# Designing a nanobody against UPF0235 protein KDD68_10000

This site asks a binder to cover aromatic and aliphatic side chains, satisfy exposed backbone groups and accommodate several positive charges, all at once. It belongs to UPF0235 protein KDD68_10000 from a Bdellovibrionales bacterium, and the binder is a nanobody (VHH). All structures and changes in binding described here come from computation, not from measurement.

Target sequence: MSLKKSYLNFVKGELRLSLYVQPNASKTSFAGEFDGALKLKVHAPPVEGKANEEIIRFLAKYLGIPKSRITIDKGSASRKKLVVIGGDGLEGIAGKLQLY

Starting nanobody: QVQLQESGGGLVQAGGSLTLSCAVSGLRASYIDMGWFRQAPGKEREFVAAIKAIDGSTYYTDSVKGRFTISRDNAKNTVFLQMNSLKPEDTAVYYCAARPPIVDDDGDDPEDYLYWGQGTQVTVSS

The predicted pose of the binder on its target:
């Protein structure tokens, strides 16, 4: 499956997902695209680490993969996050992330 | 743009059956949570059934369990509600609805749903 979204890239055998994160949501869910990123409302306070924990939990459940395959590239506590997904079946995973 | 179109409503005798369809365009129905809600005259819209994107799990309000079945046909990009053993109290306008996936609930809160069909009338006569 070819990638048709700017927020998804295959790089060095891994799938990279650009997220724009809005904390303090009542429920975690995708919310369209913003500024070249996939927008994710996150049910977590804007406290260091809490949003990242919820993002990983949500993506693991949605994609049906272990949390250990999902990492968030560190750099700051910014709303823009880079998620890295490794392992097998990345084309199927990328398909589930092309909602918009 | 996601668009939802219901069909299959009508008049049926108590004890009868109907199948409602919801044609989905603009997105794969298997990638989103889909639900059926209904509204009888003078009442608030109530949850009927949901099918979740995460694993295809289905959820039903208690009054329809064992009588109604929600399903999805991925080839047709269509969600169905099979309604058996219909009762006069099932009379309502039935709405198909869709929302981005949420992993931590049963899909039963209408406030979470962003896309709604126009509704189809189901009338069950005694």
């Amino acid at each position: 499956m070819s990638l048709k979204k700017s927020y998804l890239n295959f790089v060095k055998g891994e799938l990279r997902l650009s997220l724009y994160v809005q904390p303090n949501a009542s429920k975690t869910s995708f919310a369209g695209e913003f500024d070249g990123a996939l927008k994710l409302k996150v049910h977590a306070p804007p406290v260091e680490g809490k949003a990242n924990e919820e993002i990983i939990r949500f993506l693991a459940k949605y994609l049906g993969i272990p949390k250990s395959r999902i990492t968030i590239d560190k750099g700051s506590a910014s709303r823009k996050k880079l998620v890295v997904i490794g392992g097998d079946g990345l084309e199927g995973i990328a398909g589930k992330l092309q909602l918009y | 743009q996601v668009q939802l179109q219901e069909s299959g409503g009508g008049l049926v005798q108590a004890g009868g059956s109907l199948t409602l369809s919801c044609a989905v365009s603009g997105l794969r129905a298997s990638y989103i949570d889909m639900g059926w809600f209904r509204q009888a005259p003078g009442k608030e819209r109530e949850f009927v059934a949901a099918i979740k994107a995460i694993d295809g799990s289905t959820y039903y309000t208690d009054s329809v369990k064992g009588r109604f079945t929600i399903s999805r046909d991925n080839a047709k990009n269509t969600v169905f509600l099979q309604m058996n053993s219909l009762k006069p109290e099932d009379t309502a306008v039935y709405y198909c609805a869709a929302r981005p996936p949420i992993v931590d609930d049963d899909g039963d809160d209408p406030e979470d749903y962003l896309y709604w069909g126009q509704g189809t009338q189901v009338t069950v006569s005694s």

Residues are numbered sequentially along each chain, not by an antibody scheme. The target's site comprises a loop and strand (Lys27 to Gly32), a helix face (Glu54 to Tyr62) and the C-terminal end (Gly95 to Tyr100). Initially, the binder's CDR3 spans the first two regions, CDR2 touches the helix and CDR1 meets the C-terminal end. Each design makes replacements, always in the binder, on the template, meaning the best design up to that point.

## 1. L27Q+P100R+D105V

The L27Q+P100R+D105V variant's predicted affinity sinks below the template's. In CDR1, Gln27 trades leucine's contact with target Leu99 for a hydrogen bond to the backbone of target Tyr100. In CDR3, Arg100 lies against target Phe30 as proline did, while Val105 still touches target Lys27 but cannot form aspartate's salt bridge. That lost charge pair is a plausible cost, although this design cannot separate the replacements.

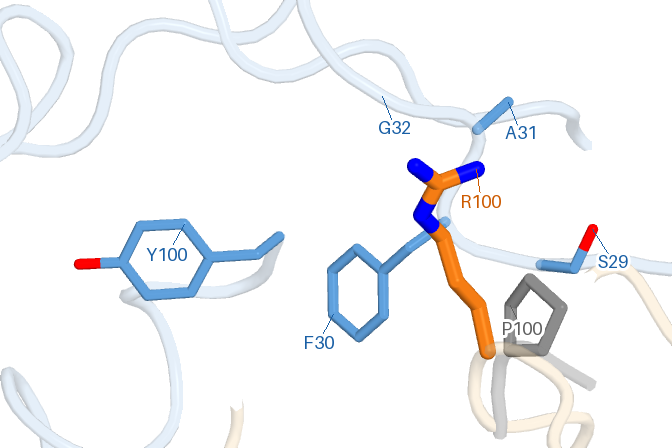
P100R near target Ser29, Phe30, Ala31, Gly32 and Tyr100, with the old side chain gray, the new one orange and target residues blue. In every panel, a dashed line is a polar contact in that particular model; the text counts only contacts that most of the models share.

## 2. D105F

After D105F, the binder is expected to show a large loss in affinity. Phenylalanine removes the carboxylate that pairs with target Lys27, and the complex can no longer be modelled with confidence. Either the missing charge or the added bulk could be responsible.

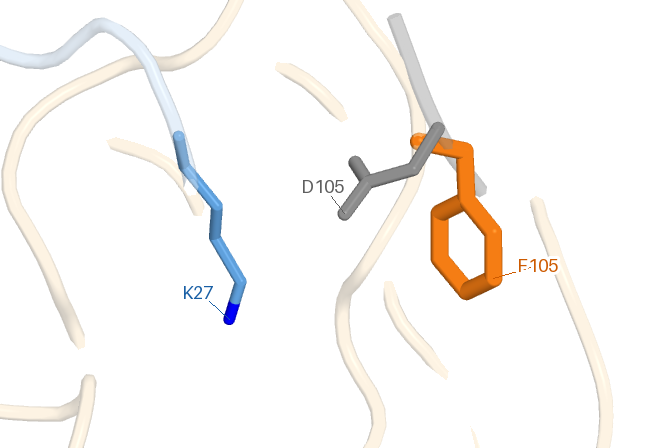
D105F beside target Lys27.

## 3. L27K

In this binder, L27K reduces predicted binding. The new lysine keeps leucine's contact with target Leu99 and adds a hydrogen bond to that residue's backbone. These contacts do not explain the decline, though a charged amine may be costly to shield from water here.

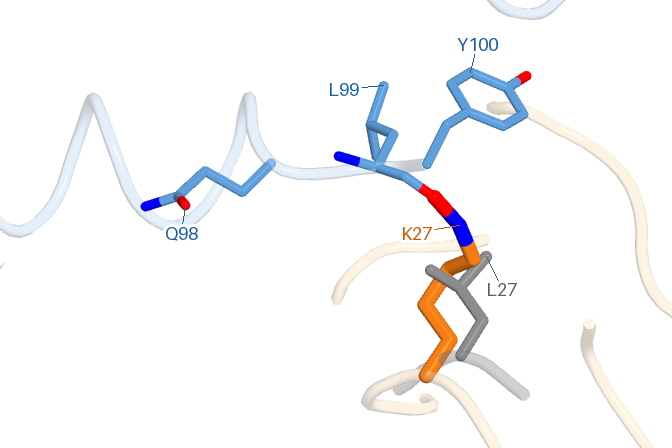
L27K near target Gln98, Leu99 and Tyr100.

## 4. V103I

If V103I is introduced, computed binding improves. Like valine, Ile103 in CDR3 rests against Phe58 and Lys61 on the target's helix, and neighboring binder Ile102 now reaches target Ser29. The extra carbon probably fills this largely nonpolar surface better. This design becomes the template.

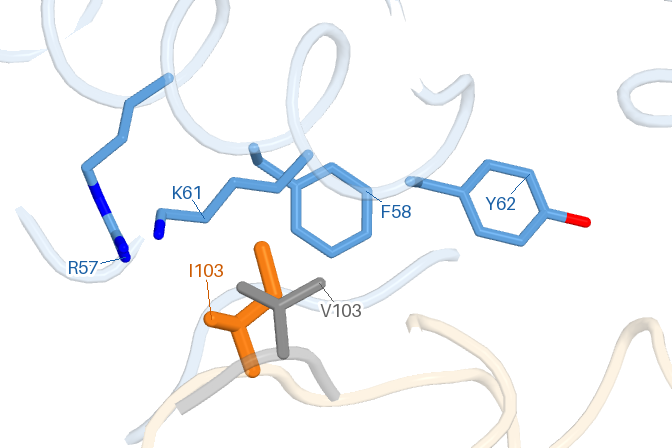
V103I near target Arg57, Phe58, Lys61 and Tyr62.

## 5. D105Y

With D105Y, modelled affinity falls sharply. Aspartate's salt bridge to target Lys27 is removed and, as with phenylalanine, no reliable binding arrangement emerges. A hydroxyl on the ring is apparently no substitute for the small, charged side chain.

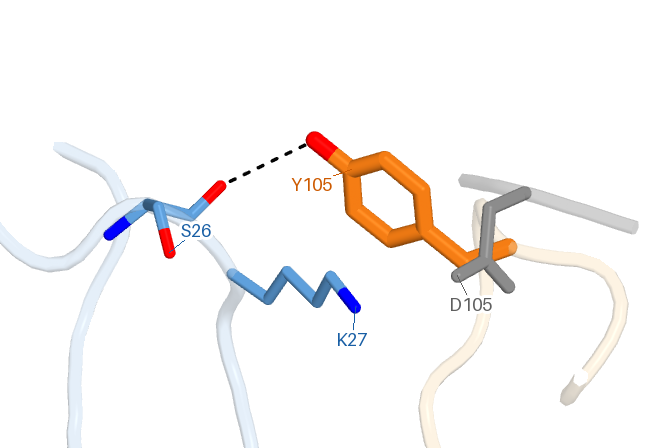
D105Y near target Ser26 and Lys27.

## 6. L27Q

The L27Q variant's predicted affinity rises above the template's. Gln27 preserves leucine's contact with target Leu99 and adds a hydrogen bond to the backbone of target Tyr100. Since lysine also formed a hydrogen bond yet fared worse, the benefit may depend on a neutral amide or on this particular partner. The result suggests that the loss in design 1 comes from the other replacements. Gln27 joins the template.

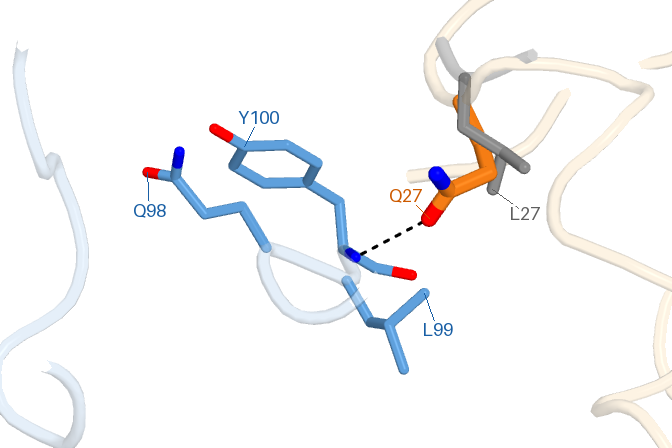
L27Q near target Gln98, Leu99 and Tyr100.

## 7. P100Y+Y115R

After P100Y+Y115R, the binder shows a computed gain in affinity. Where proline met only Phe30, the binder's Tyr100 extends along the target strand over Phe30, Ala31 and Gly32. At the end of CDR3, Arg115 makes no lasting contact, whereas tyrosine grazed target Tyr100.

Binder Pro101 also gains a backbone hydrogen bond to target Ser29, and binder Asp109 pairs with target Lys27. The broad ring at position 100 is the likelier contributor, but this design does not isolate it. Both replacements are carried forward.

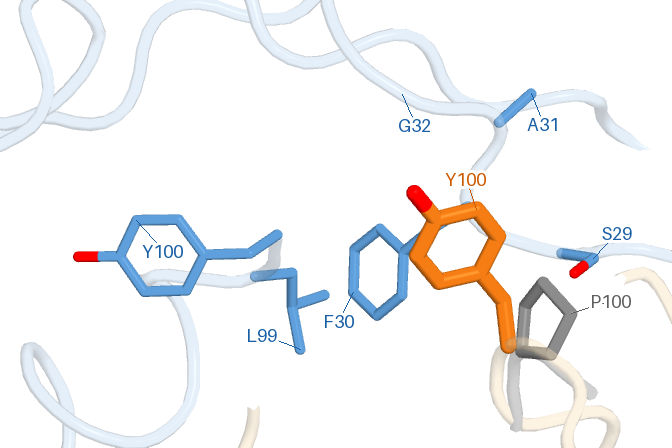
P100Y near target Ser29 to Gly32, Leu99 and Tyr100.

## 8. D105G

In this binder, D105G greatly reduces predicted binding. Gly105 loses the salt bridge and all stable contact with the target, and binder Gln27 shifts from target Leu99 and Tyr100 to the backbone of Gln98. Glycine adds no bulk, so crowding cannot be the whole story at position 105. What all the replacements there share is loss of the negative charge facing target Lys27.

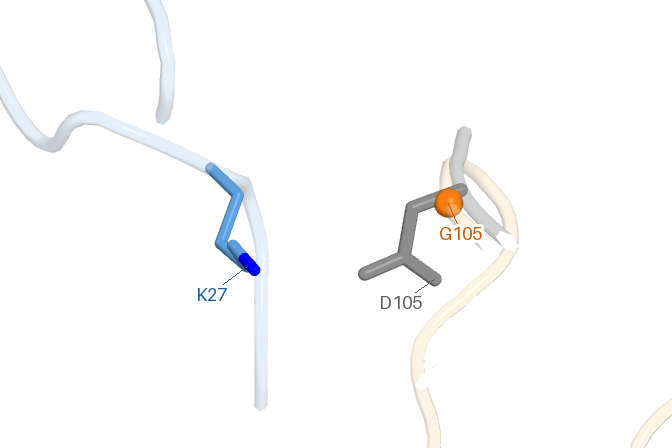
D105G beside target Lys27.

## 9. D55G

If D55G is introduced, computed binding is essentially unchanged. This CDR2 position has no persistent contact with the target as either aspartate or glycine. Compared with design 8, this suggests that an aspartate's value depends on having a partner. The template keeps Asp55.

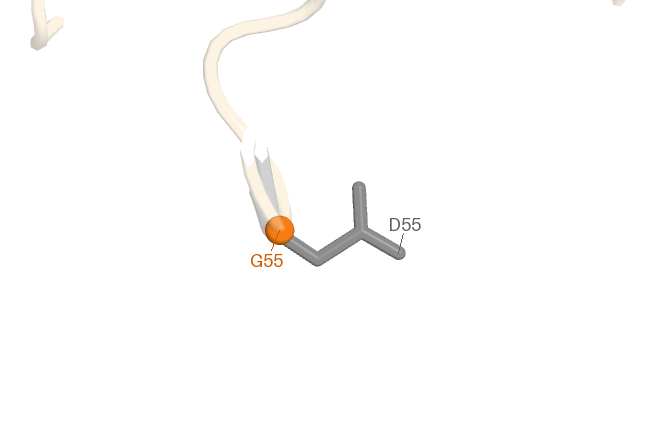
D55G, with no target residue close enough to be drawn.

## 10. Y100P

With Y100P, modelled affinity drops steeply. Tyrosine's coverage of target Phe30, Ala31 and Gly32 shrinks to proline's glancing contact with target Phe30 and Tyr100. Binder Pro101 loses its hydrogen bond to target Ser29, and binder Gln27 lets go of target Leu99 and Tyr100. This single reversal supports crediting tyrosine in design 7 and suggests that it helps seat the surrounding residues.

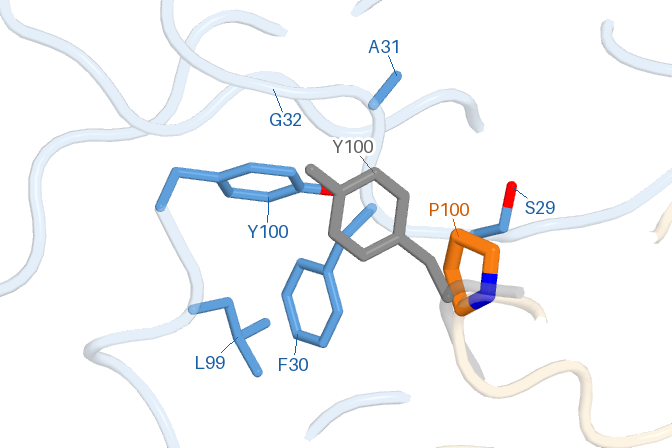
Y100P near target Ser29 to Gly32, Leu99 and Tyr100.

## 11. Q27F+I54V+I102Q

The Q27F+I54V+I102Q variant's predicted affinity sinks far below the template's. Phe27 lies across target Gln98, Leu99 and Tyr100 but cannot make glutamine's hydrogen bond. Val54 in CDR2 still meets target Tyr62, and Gln102 still meets target Lys27 and Ser29, though with a smaller and a more polar side chain, respectively.

Binder Pro101 loses its hydrogen bond to target Ser29, and binder Asp109 its salt bridge to target Lys27. New nonpolar contacts appear not to compensate, but no single replacement can be blamed.

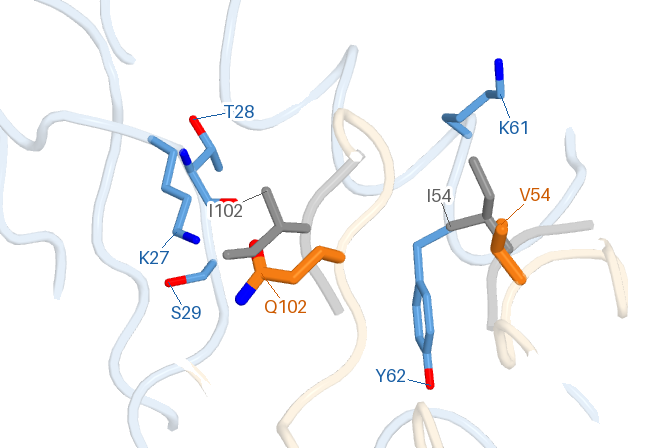
I102Q and I54V near target Lys27, Thr28, Ser29, Lys61 and Tyr62.

## 12. K52L+I103L+R115Y

After K52L+I103L+R115Y, the binder is expected to gain affinity. Position 52 in CDR2 stays off the target as lysine or leucine. Leu103 keeps isoleucine's contact with target Phe58, exchanges Lys61 for Thr28 and Arg57, and forms a main-chain hydrogen bond with Thr28. Unlike arginine, Tyr115 engages the target, bonding to the backbone of its Tyr100.

Binder Pro101 adds a main-chain hydrogen bond with target Phe30, and close like-charge pairings disappear, as does the salt bridge from binder Asp109. Better backbone pairing may underlie the gain, as may shedding positive charges near a basic site. All three replacements enter the template.

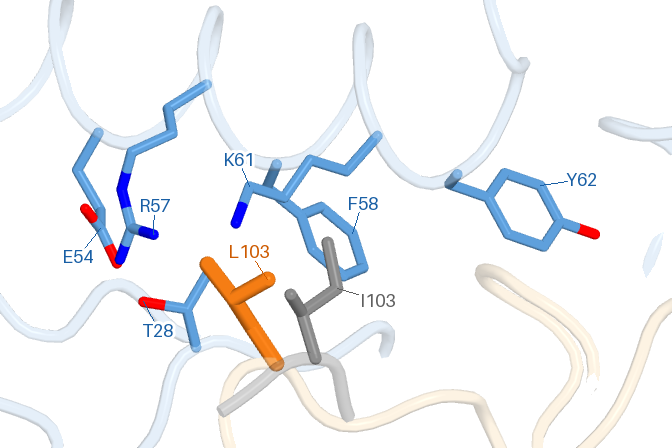
I103L near target Thr28, Glu54, Arg57, Phe58, Lys61 and Tyr62.

## 13. L103V

In this binder, L103V greatly reduces predicted binding. Valine touches target Phe58 and Lys61 but gives up leucine's contacts with Thr28 and Arg57. The main-chain bonds to target Thr28 and Phe30 both vanish, and a new salt bridge from binder Asp104 to target Lys61 does not make up the difference. As in design 4, valine seems too small for this position.

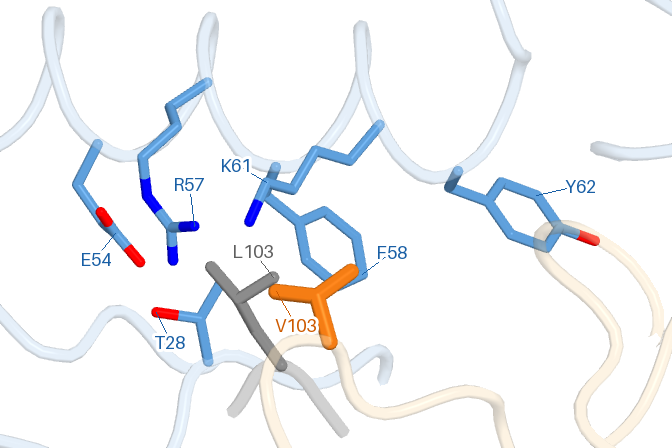
L103V near target Thr28, Glu54, Arg57, Phe58, Lys61 and Tyr62.

## 14. Q27L+L52I+Y100P

If Q27L+L52I+Y100P is introduced, computed binding is severely impaired. Leu27 retains contact with target Leu99 but loses glutamine's hydrogen bond, and position 52 remains off the target. Pro100 only brushes the surface that tyrosine covered, while binder Pro101 loses its bonds to target Ser29 and Phe30. Designs 6 and 10 already favor the outgoing glutamine and tyrosine, so the decline need not involve Ile52.

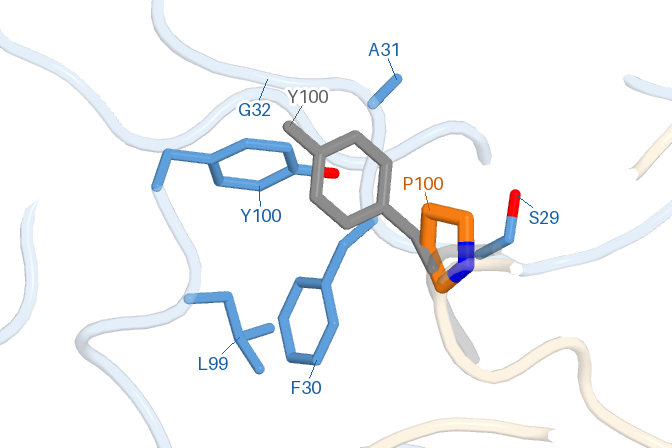
Y100P near target Ser29 to Gly32, Leu99 and Tyr100.

## 15. I32T+P101E+L103N

With I32T+P101E+L103N, modelled affinity falls sharply. No trustworthy complex is obtained, so the new contacts are unknown. In the template, Ile32 in CDR1 grazes target Leu99, Pro101 sits against target Phe30 and Tyr62, and Leu103 meets target Phe58. Putting charged or polar groups against these aromatic rings is probably unfavorable, although the individual effects are unresolved.

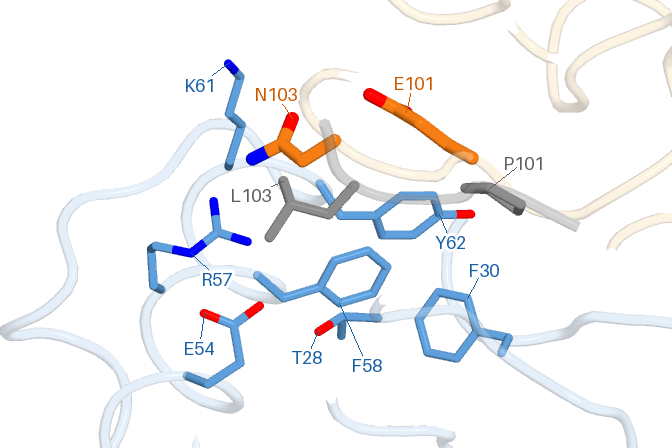
L103N and P101E near target Thr28, Phe30, Glu54, Arg57, Phe58, Lys61 and Tyr62.

## 16. Q27F+Y31Q+Y115F

The Q27F+Y31Q+Y115F variant's predicted affinity lies far below the template's. Phe27 touches target Tyr100 without glutamine's hydrogen bond, and Phe115, lacking tyrosine's hydroxyl, no longer holds the target. In CDR1, Gln31 bonds to the backbone of target Gly95 but gives up the ring's contact with Gly95 and Lys96 and a hydrogen bond to Tyr62.

The binder's Tyr100 and Pro101 lose their hydrogen bonds too. The replacements seem collectively to loosen the polar network at both the C-terminal end and the strand.

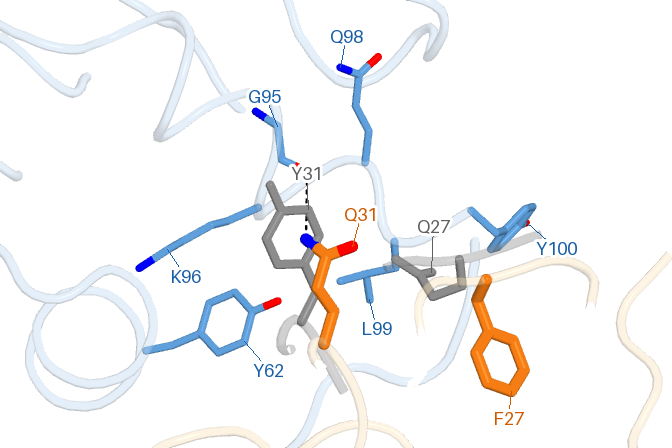
Y31Q and Q27F near target Tyr62, Gly95, Lys96, Gln98, Leu99 and Tyr100.

## 17. Y31W+P101L

After Y31W+P101L, the binder shows a large computed loss in affinity. Trp31 still covers target Gly95 and Lys96 but lacks the hydrogen bond to Tyr62. Leu101 keeps contact with target Tyr62, moves from Phe30 to Phe58, and loses proline's backbone bonds to Ser29 and Phe30. Binder Gln27 also disengages from target Leu99 and Tyr100. Proline's rigidity may hold CDR3 in register with the strand, but tryptophan could share the blame.

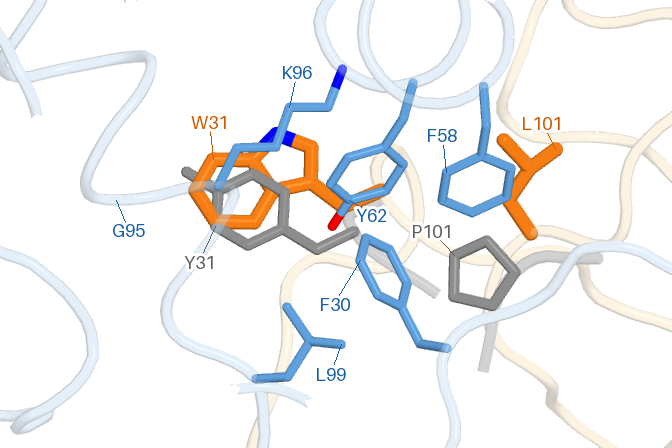
P101L and Y31W near target Phe30, Phe58, Tyr62, Gly95, Lys96 and Leu99.

## 18. L103I

In this binder, L103I leaves predicted binding about the same. Isoleucine keeps the main-chain bond to target Thr28 and the contacts with Thr28 and Phe58, touching Lys61 in place of Arg57. Size therefore seems to matter more than branching here, and the gain in design 12 probably owes more to K52L, R115Y or both than to I103L. The template keeps Leu103.

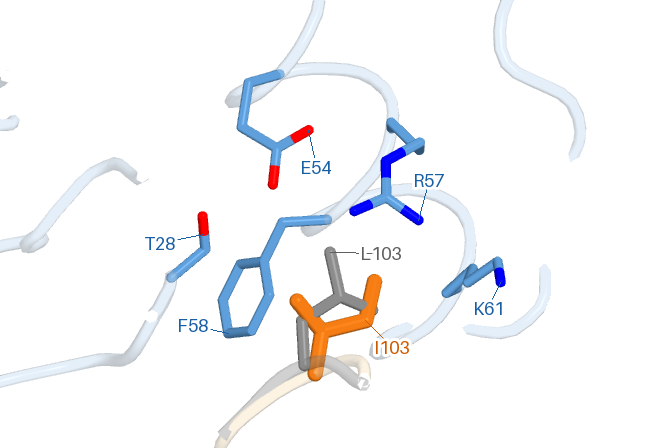
L103I near target Thr28, Glu54, Arg57, Phe58 and Lys61.

## The resulting nanobody

Design 12 is the best overall. It differs from the start by L27Q+K52L+P100Y+V103L, has a confidently modelled interface and is predicted to bind far better than the starting nanobody.

Final sequence: QVQLQESGGGLVQAGGSLTLSCAVSGQRASYIDMGWFRQAPGKEREFVAAILAIDGSTYYTDSVKGRFTISRDNAKNTVFLQMNSLKPEDTAVYYCAARYPILDDDGDDPEDYLYWGQGTQVTVSS

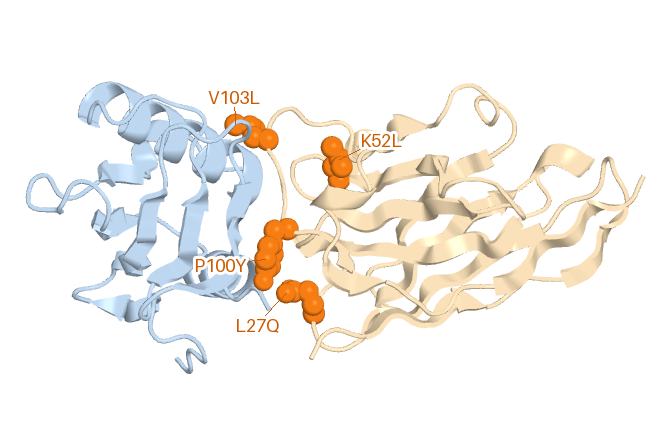
The whole final complex, with the target pale blue, the binder pale orange and side chains that differ from the start shown as orange spheres.

## What this target wants from a binder

The predictions favor a CDR3 that pairs with the backbone of target Thr28 to Phe30 while covering the nearby aromatic surface. The best-supported binder choices are tyrosine at 100 over target Phe30 to Gly32, leucine or isoleucine at 103 against target Phe58, and aspartate at 105 facing target Lys27. Binder Asp104 and Asp112 add salt bridges to target Arg57 and Lys27, respectively, though neither is tested by replacement.

At the target's C-terminal end, the predictions favor glutamine at binder position 27, bonding to the backbone of target Tyr100. The binder's Tyr31, Ile54, Pro101, Ile102 and Tyr115 also look worth keeping, but that evidence comes only from combined replacements.

The predictions disfavor an uncharged residue at binder position 105, proline at 100, valine at 103 and lysine at 27. They also caution against polar groups at 101 and 103, and against bulkier nonpolar side chains that come at the expense of hydrogen bonds to the target's backbone.